The target is prefoldin subunit 4 from Chloropicon, possibly a single domain of it.

Target sequence: MPSAPNAPQVTKEDQDQINAFGRLNNHYHEIQGKIKAKKKYSEDLEDASNELMLADGDIVKYSYGFVFVHMSEDTAEEKLTAAQEEVDQDITALEGELQDIRKNMDGLKTTLYSKFGNTINLEEE

Starting minibinder: MEEIREEAAEAARRARNGDPEVAIAYAEEIRRENPDMSEDDFVLILILALTILIVRRRREERNQ

Co-folded model of the target and the binder:
Amino acid sequence: MPSAPNAPQVTKEDQDQINAFGRLNNHYHEIQGKIKAKKKYSEDLEDASNELMLADGDIVKYSYGFVFVHMSEDTAEEKLTAAQEEVDQDITALEGELQDIRKNMDGLKTTLYSKFGNTINLEEE
Amino acid sequence: MEEIREEAAEAARRARNGDPEVAIAYAEEIRRENPDMSEDDFVLILILALTILIVRRRREERNQ
Repeated sequence: MPSAPNAPQVTKEDQDQINAFGRLNNHYHEIQGKIKAKKKYSEDLEDASNELMLADGDIVKYSYGFVFVHMSEDTAEEKLTAAQEEVDQDITALEGELQDIRKNMDGLKTTLYSKFGNTINLEEE
Repeated sequence: MEEIREEAAEAARRARNGDPEVAIAYAEEIRRENPDMSEDDFVLILILALTILIVRRRREERNQ
């Protein structure tokens, strides 16, 4: 079986794969940023739930008194819990998307480096 | 969601001295500017803003 060492020429399909990798990389960082923001929101909700539950000290009681003009403490805790559940579901979904993007990027990376070796550099950051 | 967290953080930034009434006034202004905002969203903004101030005060007390 003849072996034909390739001087790597970039075909249209190769260019499409390089471009797809770039788009996936941008999307990966976009999703990563969303995850970070939602995790911060989740932490803030958890802090709120803890502070509302403790409600210890005159300053804390005074501050949350403005909340209780609008709803009962029990209702506020229910709303915080619902928001925590929603954001945690959102984070889980986004982490799944991130895994899928990573898998596709790794596949393209393997294909392209298998063909081109060190003649290309796929930037990920 | 992103709007709620962002508005709560802004309310807390406006309350640089930790005065909860400043954060509350900002949250009320946001509600007036957004008449479609649900009461639930408004209260979440308020709770989160006040929590940020409380947590910030505790950290400052610990570090002083």

Nothing here has been assayed: all structures and effects on binding are model predictions.

The first mutant combines D40R and T51L in the binder's third helix, and its predicted effect on binding is a severe impairment. In the starting design, D40 forms a salt bridge with target K79, while T51 lies against target D47, A48 and E51 and hydrogen-bonds to Y64. The mutant cannot be placed reliably. Arginine would bring a like charge toward K79, and leucine cannot supply the hydrogen bond, so either edit could be responsible.

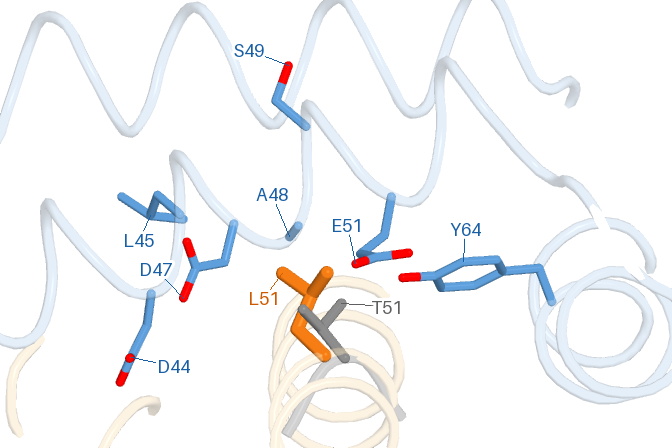
T51L overlaid on the earlier pose near target D47, A48, E51 and Y64, with the old side chain gray, the new one orange and target residues blue. Here and below, any dashes link polar atoms that lie close in one sampled model; the discussion ignores those that don't recur across predictions.

Once D40N, L46Y and L48M are introduced into the third helix, the predicted interaction weakens sharply. No dependable binding arrangement emerges. Asparagine removes the charge that pairs with target K79. The two leucines normally rest on the target, L46 on V67 and L48 on Y41, D44 and L45, and a bulky tyrosine or a flexible methionine may fit those surfaces poorly.

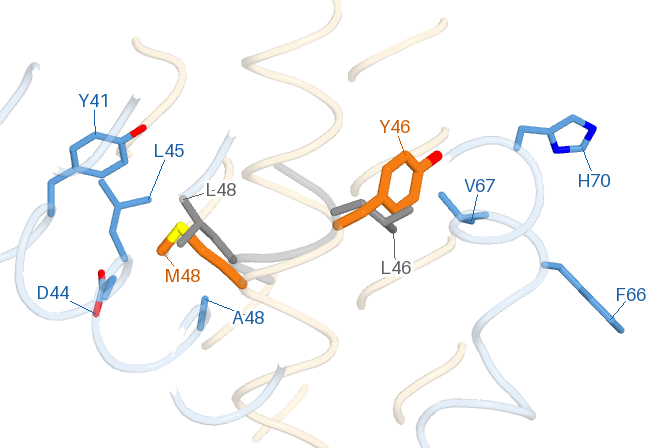
L48M and L46Y beside target Y41, D44, L45 and V67.

M1F with L44F is expected to leave a much weaker binder. The binder's N-terminal M1 lies on target Y41, E86 and V87, and its third-helix L44 only grazes target Y41, L45, L80 and A83. The mutant's placement is uncertain, so light contact at position 44 should not be assumed to mean room for an aromatic ring, although M1F may equally be at fault.

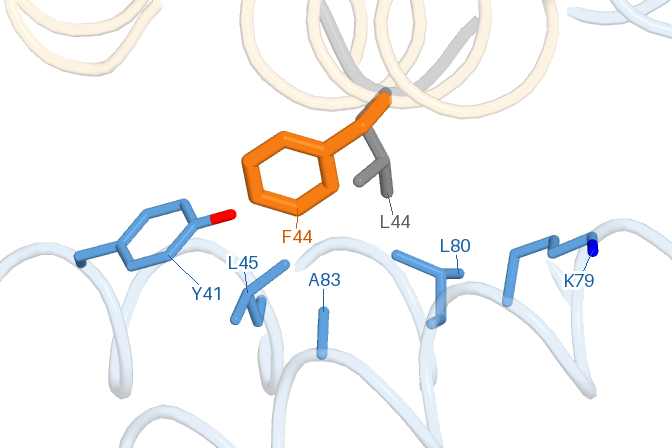
L44F superimposed on the earlier pose, with target Y41, L45, L80 and A83.

Compared with the current lead, still the starting design, the E21Q mutant is predicted to bind about equally well. Both glutamate and glutamine at this second-helix position hydrogen-bond to target Y62, suggesting that the contact needs a polar group but no charge. The edit is not retained.

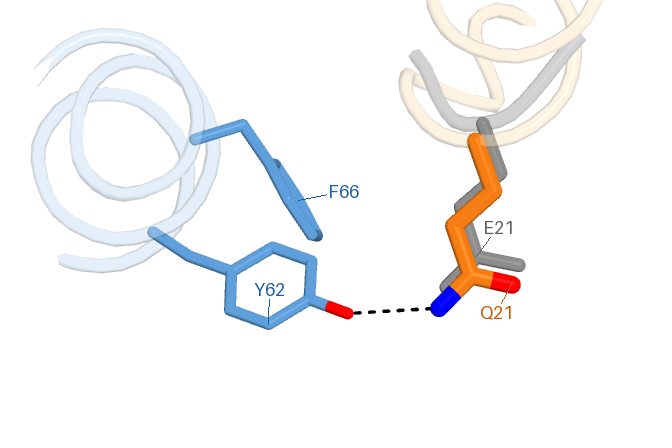
E21Q next to target Y62 and F66.

For L50F with V55F, the prediction is a major impairment. Both sit in the binder's third helix, where L50 nestles against target S63 and Y64 and V55 brushes target E51. The model finds no convincing complex. The larger rings may crowd the interface, but their separate effects are unknown.

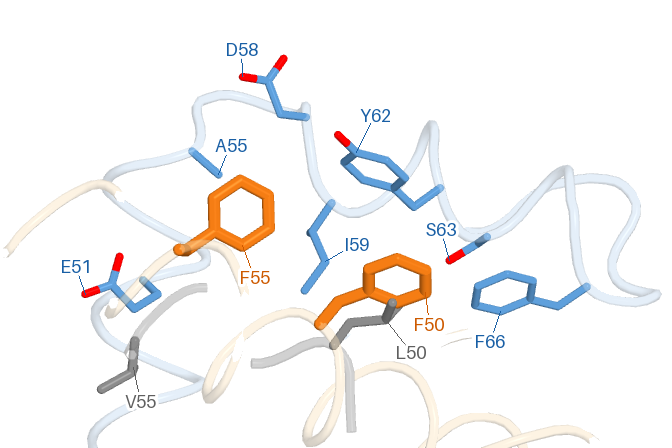
L50F and V55F among target residues including E51, Y62, S63 and F66.

Once I24T is introduced into the second helix, the modelled interaction strengthens. The smaller, more polar threonine rests on target F66 just as isoleucine does, while binder M1 loses contact with target E86 and V87. These contacts do not explain the gain, though they suggest that F66 does not require a large hydrophobic partner here. This mutant becomes the current lead.

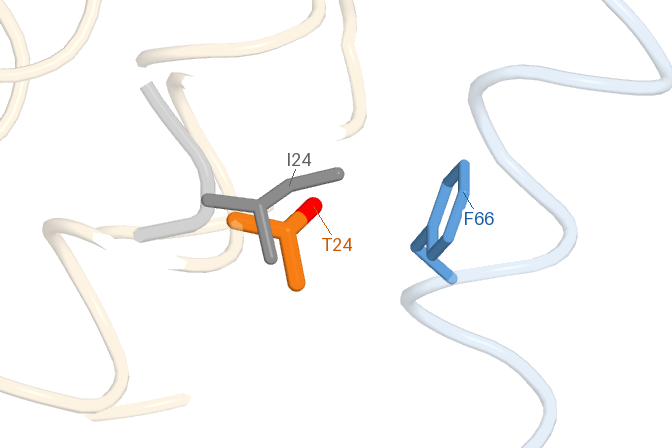
I24T beside target F66.

Adding I4V, F42Y and V55K yields a binder predicted to be stronger. In the third helix, K55 replaces a marginal contact with target E51 by a salt bridge to target D47, a sensible match for this acidic patch. Y42 touches target H70 more lightly than F42 does, and first-helix V4 loses the faint contact with target Y41. Elsewhere, binder E2 gains a salt bridge to target K38 and a hydrogen bond to the V87 backbone, while binder I47 leaves target L80. The new charge pairs plausibly help, but no edit is isolated. All three are carried forward in the current lead.

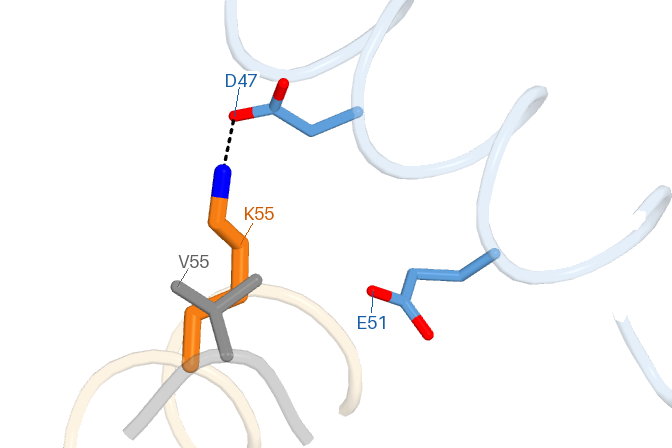
V55K with target D47 and E51.

Against this updated lead, an E21Q mutant is expected to bind about the same. Either side chain now makes only glancing contact with target Y62, again suggesting that charge matters little here. E21 stays.

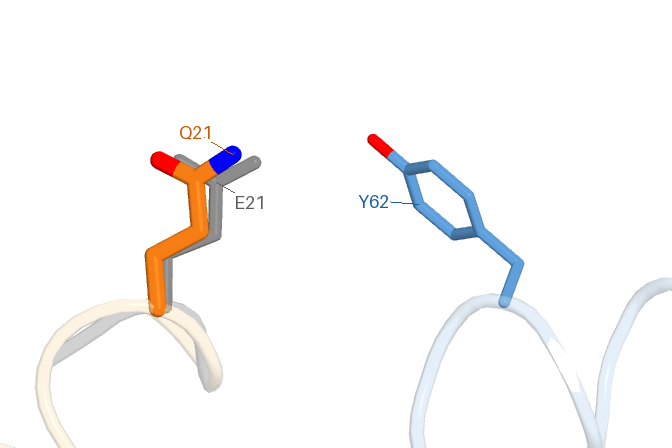
E21Q near target Y62.

The predicted effect of M1S with V43E is a large impairment. Binder M1 has no persistent target contact in the current lead, whereas V43, in the third helix, sits against target H70 and M71. The mutant has no reliable docked structure. Suspicion falls on V43E, which puts a charge into a nonpolar contact.

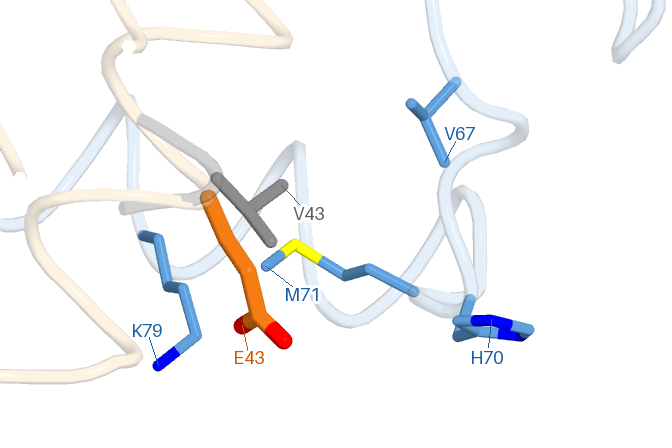
V43E with target V67, H70, M71 and K79.

When V43E is introduced alone, the computed interaction weakens greatly. Again the binder cannot be positioned with confidence, so this edit is sufficient without M1S. A likely reason is that glutamate is costly to strip of water and replaces valine's compact packing on target H70 and M71 poorly.

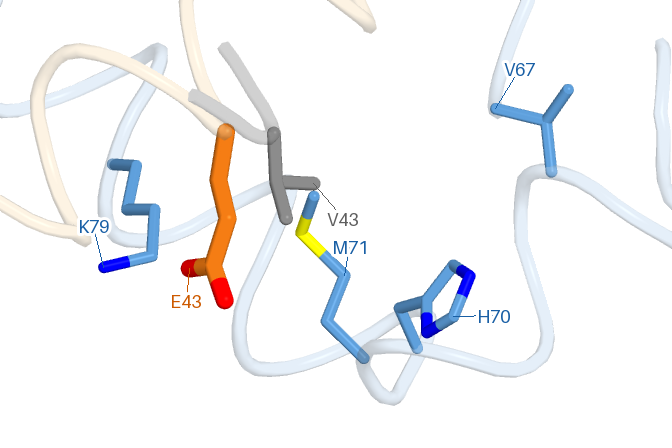
V43E alone, beside target H70 and M71, with V67 and K79 also drawn.

E2D, E33Q and I54N together leave a weaker binder in the prediction. In the first helix, the shorter D2 loses the salt bridge to target K38 and the contacts with Y41, E86 and V87, yet stays near the like charges of E86 and D90. Binder R5 also loses its bonds to target Y41 and E86. Third-helix I54 lies firmly on target S63 and Y64, which N54 scarcely reaches. Position 33, in the second helix, has no lasting target contact either way, making the other edits the likelier causes.

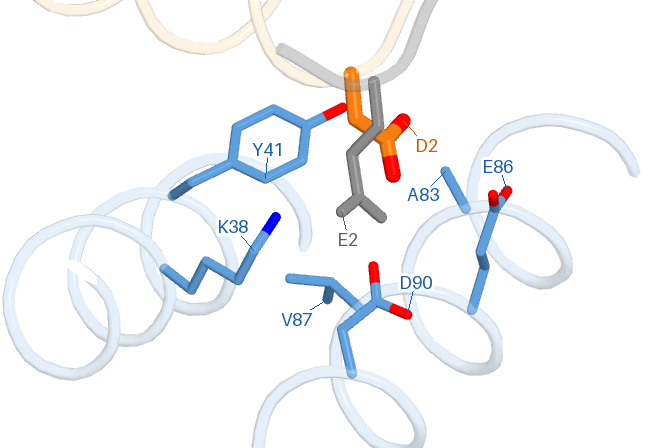
E2D with target K38, Y41, E86, V87 and D90.

Relative to the current lead, the R5H, V43E and T51S mutant is predicted to bind far more weakly. The binder shifts on the target. First-helix H5 gives up arginine's salt bridge with target E86 and hydrogen-bonds to D44 instead of Y41. E43 keeps target M71, loses H70 and pairs with K79, but this salt bridge does not rescue the design. S51 retains only target A48, losing threonine's contact with D47 and its hydrogen bonds to Y64. Because V43E is damaging alone, the other edits cannot be judged here.

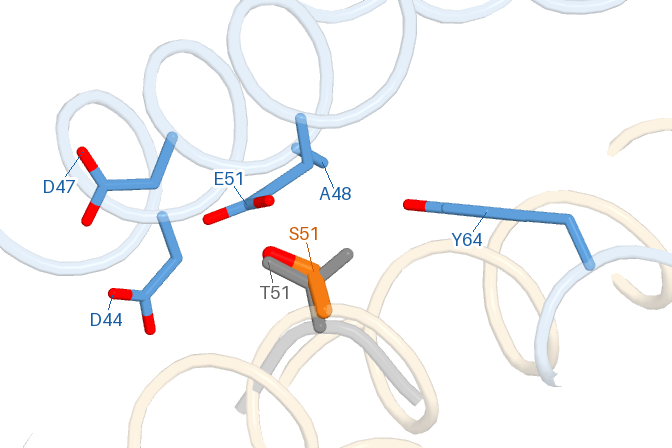
T51S with target D44, D47, A48, E51 and Y64.

E6L, R13L and L46I together bring a steep predicted impairment. In the binder's first helix, E6 forms a salt bridge with target K38 and touches Y41, while R13 pairs with target D44 despite lying close to the positive K40. Leucine can maintain neither bridge. Third-helix L46 rests on target F66 and V67, where isoleucine's different branching may fit less well. With no trustworthy model of the complex, these possibilities remain unresolved.

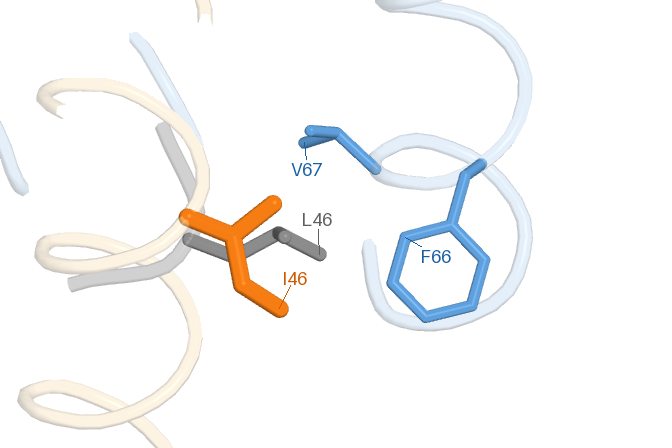
L46I next to target F66 and V67.

Once R5H and I54N are introduced, the modelled interaction weakens substantially. H5 again trades arginine's bonds to target Y41 and E86 for a hydrogen bond to D44, and binder E2 loses contact with target E86 and the V87 backbone. N54 again makes only slight contact with target S63 and Y64. Both mutants containing I54N fare poorly, consistent with a need for hydrophobic bulk there, although that edit is never tested alone.

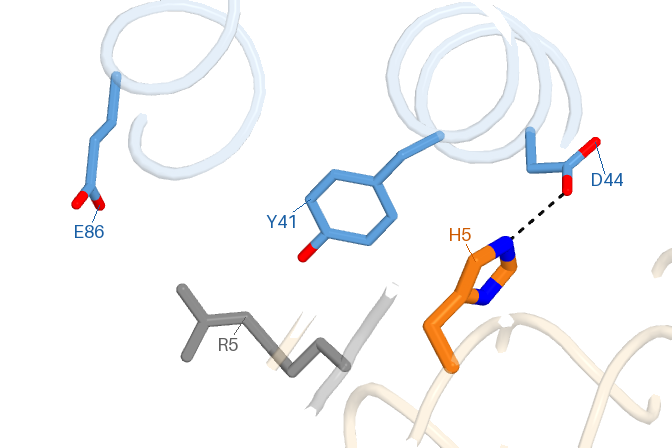
R5H with target Y41, D44 and E86.

I52L with E60D, both in the third helix, is expected to make the binder much weaker. Isoleucine and leucine at position 52 both just skim target D44, and neither acid at position 60 engages the target steadily. Distant binder E2 loses its contact with target E86 and its bond to the V87 backbone. The contacts do not account for so large an effect from conservative edits.

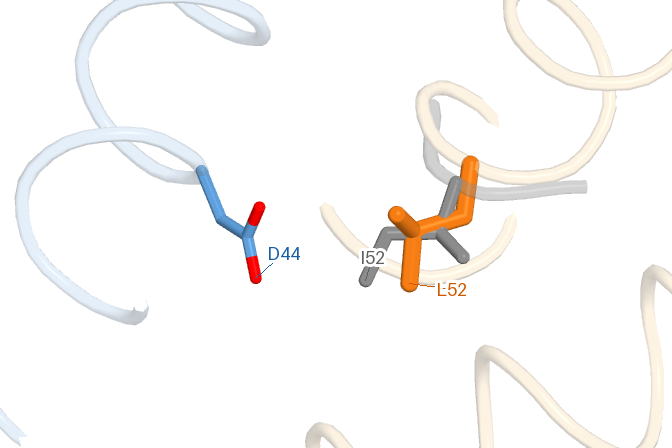
I52L near target D44.

Set against the current lead, the R5H and E6D mutant is predicted to bind more tightly. H5 lies against target K40, Y41 and D44 and hydrogen-bonds to D44, giving up the bonds to Y41 and E86. The shorter D6 loses the salt bridge with target K38 and the contact with Y41. Binder E2 moves off target Y41 and E86, easing a like-charge approach, and second-helix P20 gains contact with target Y62, S63 and F66. Better seating may outweigh the lost salt bridges. R5H also appears in poorly performing mutants, so the gain belongs to this combination, and both edits are kept.

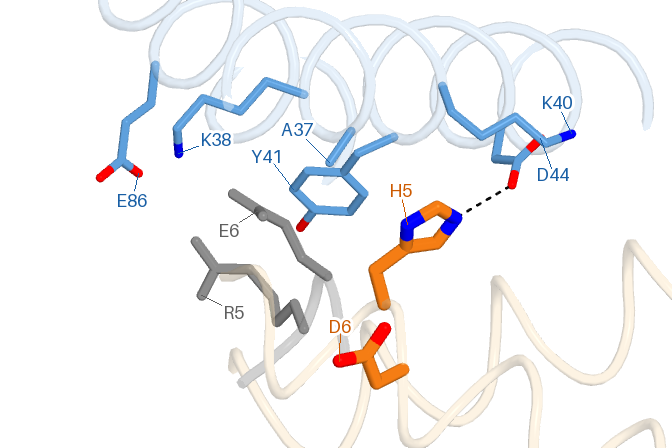
R5H and E6D with target K38, K40, Y41, D44 and E86.

This mutant is the best design overall. It carries I4V, R5H, E6D, I24T, F42Y and V55K, has a confidently modelled interface, and is predicted to bind far better than the starting design.

Final sequence: MEEVHDEAAEAARRARNGDPEVATAYAEEIRRENPDMSEDDYVLILILALTILIKRRRREERNQ

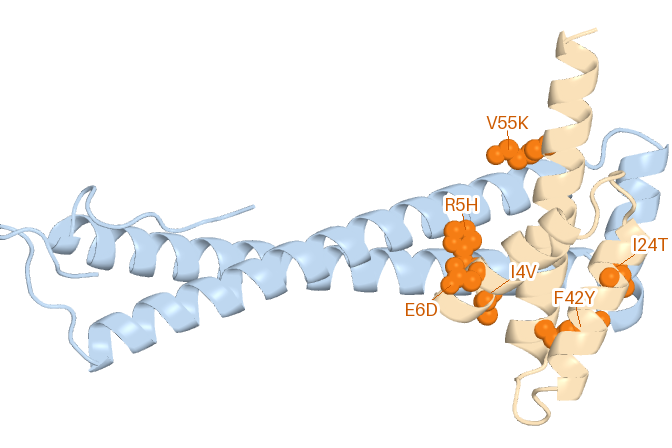
The final complex, with the target pale blue, the binder pale orange and side chains that differ from the start shown as orange spheres.

Against this target, the predictions favor a third helix with a face of aliphatic side chains. Binder V43 meets target M71, L44 meets L80 and A83, L46 meets F66 and V67, and I47 meets V67 and L80. Binder L48 lies on target Y41, D44 and L45, L50 on S63 and Y64, and I54 on V60 and Y64. The clearest thing to avoid is glutamate at position 43. Aromatic rings at 44, 46, 50 or 55 and asparagine at 54 also appear unfavorable, though only as parts of combined edits.

Around this core, the favored design matches the target's polar groups: binder D40 pairs with target K79, K55 with D47 and R58 with E51, while T51 hydrogen-bonds to Y64. Every mutant altering D40 or T51 does poorly, always alongside other edits, so an acid and a threonine are the safer choices there.

The other helices appear more adaptable. On the target's Y62 and F66 patch, the predictions favor threonine over isoleucine at binder position 24, next to the packing of P20, and accept glutamate or glutamine at 21. In the first helix, they favor H5 against target K40, Y41 and D44 when it is accompanied by D6. Neither an added salt bridge nor a conservative edit at the rim guarantees that predicted binding will hold.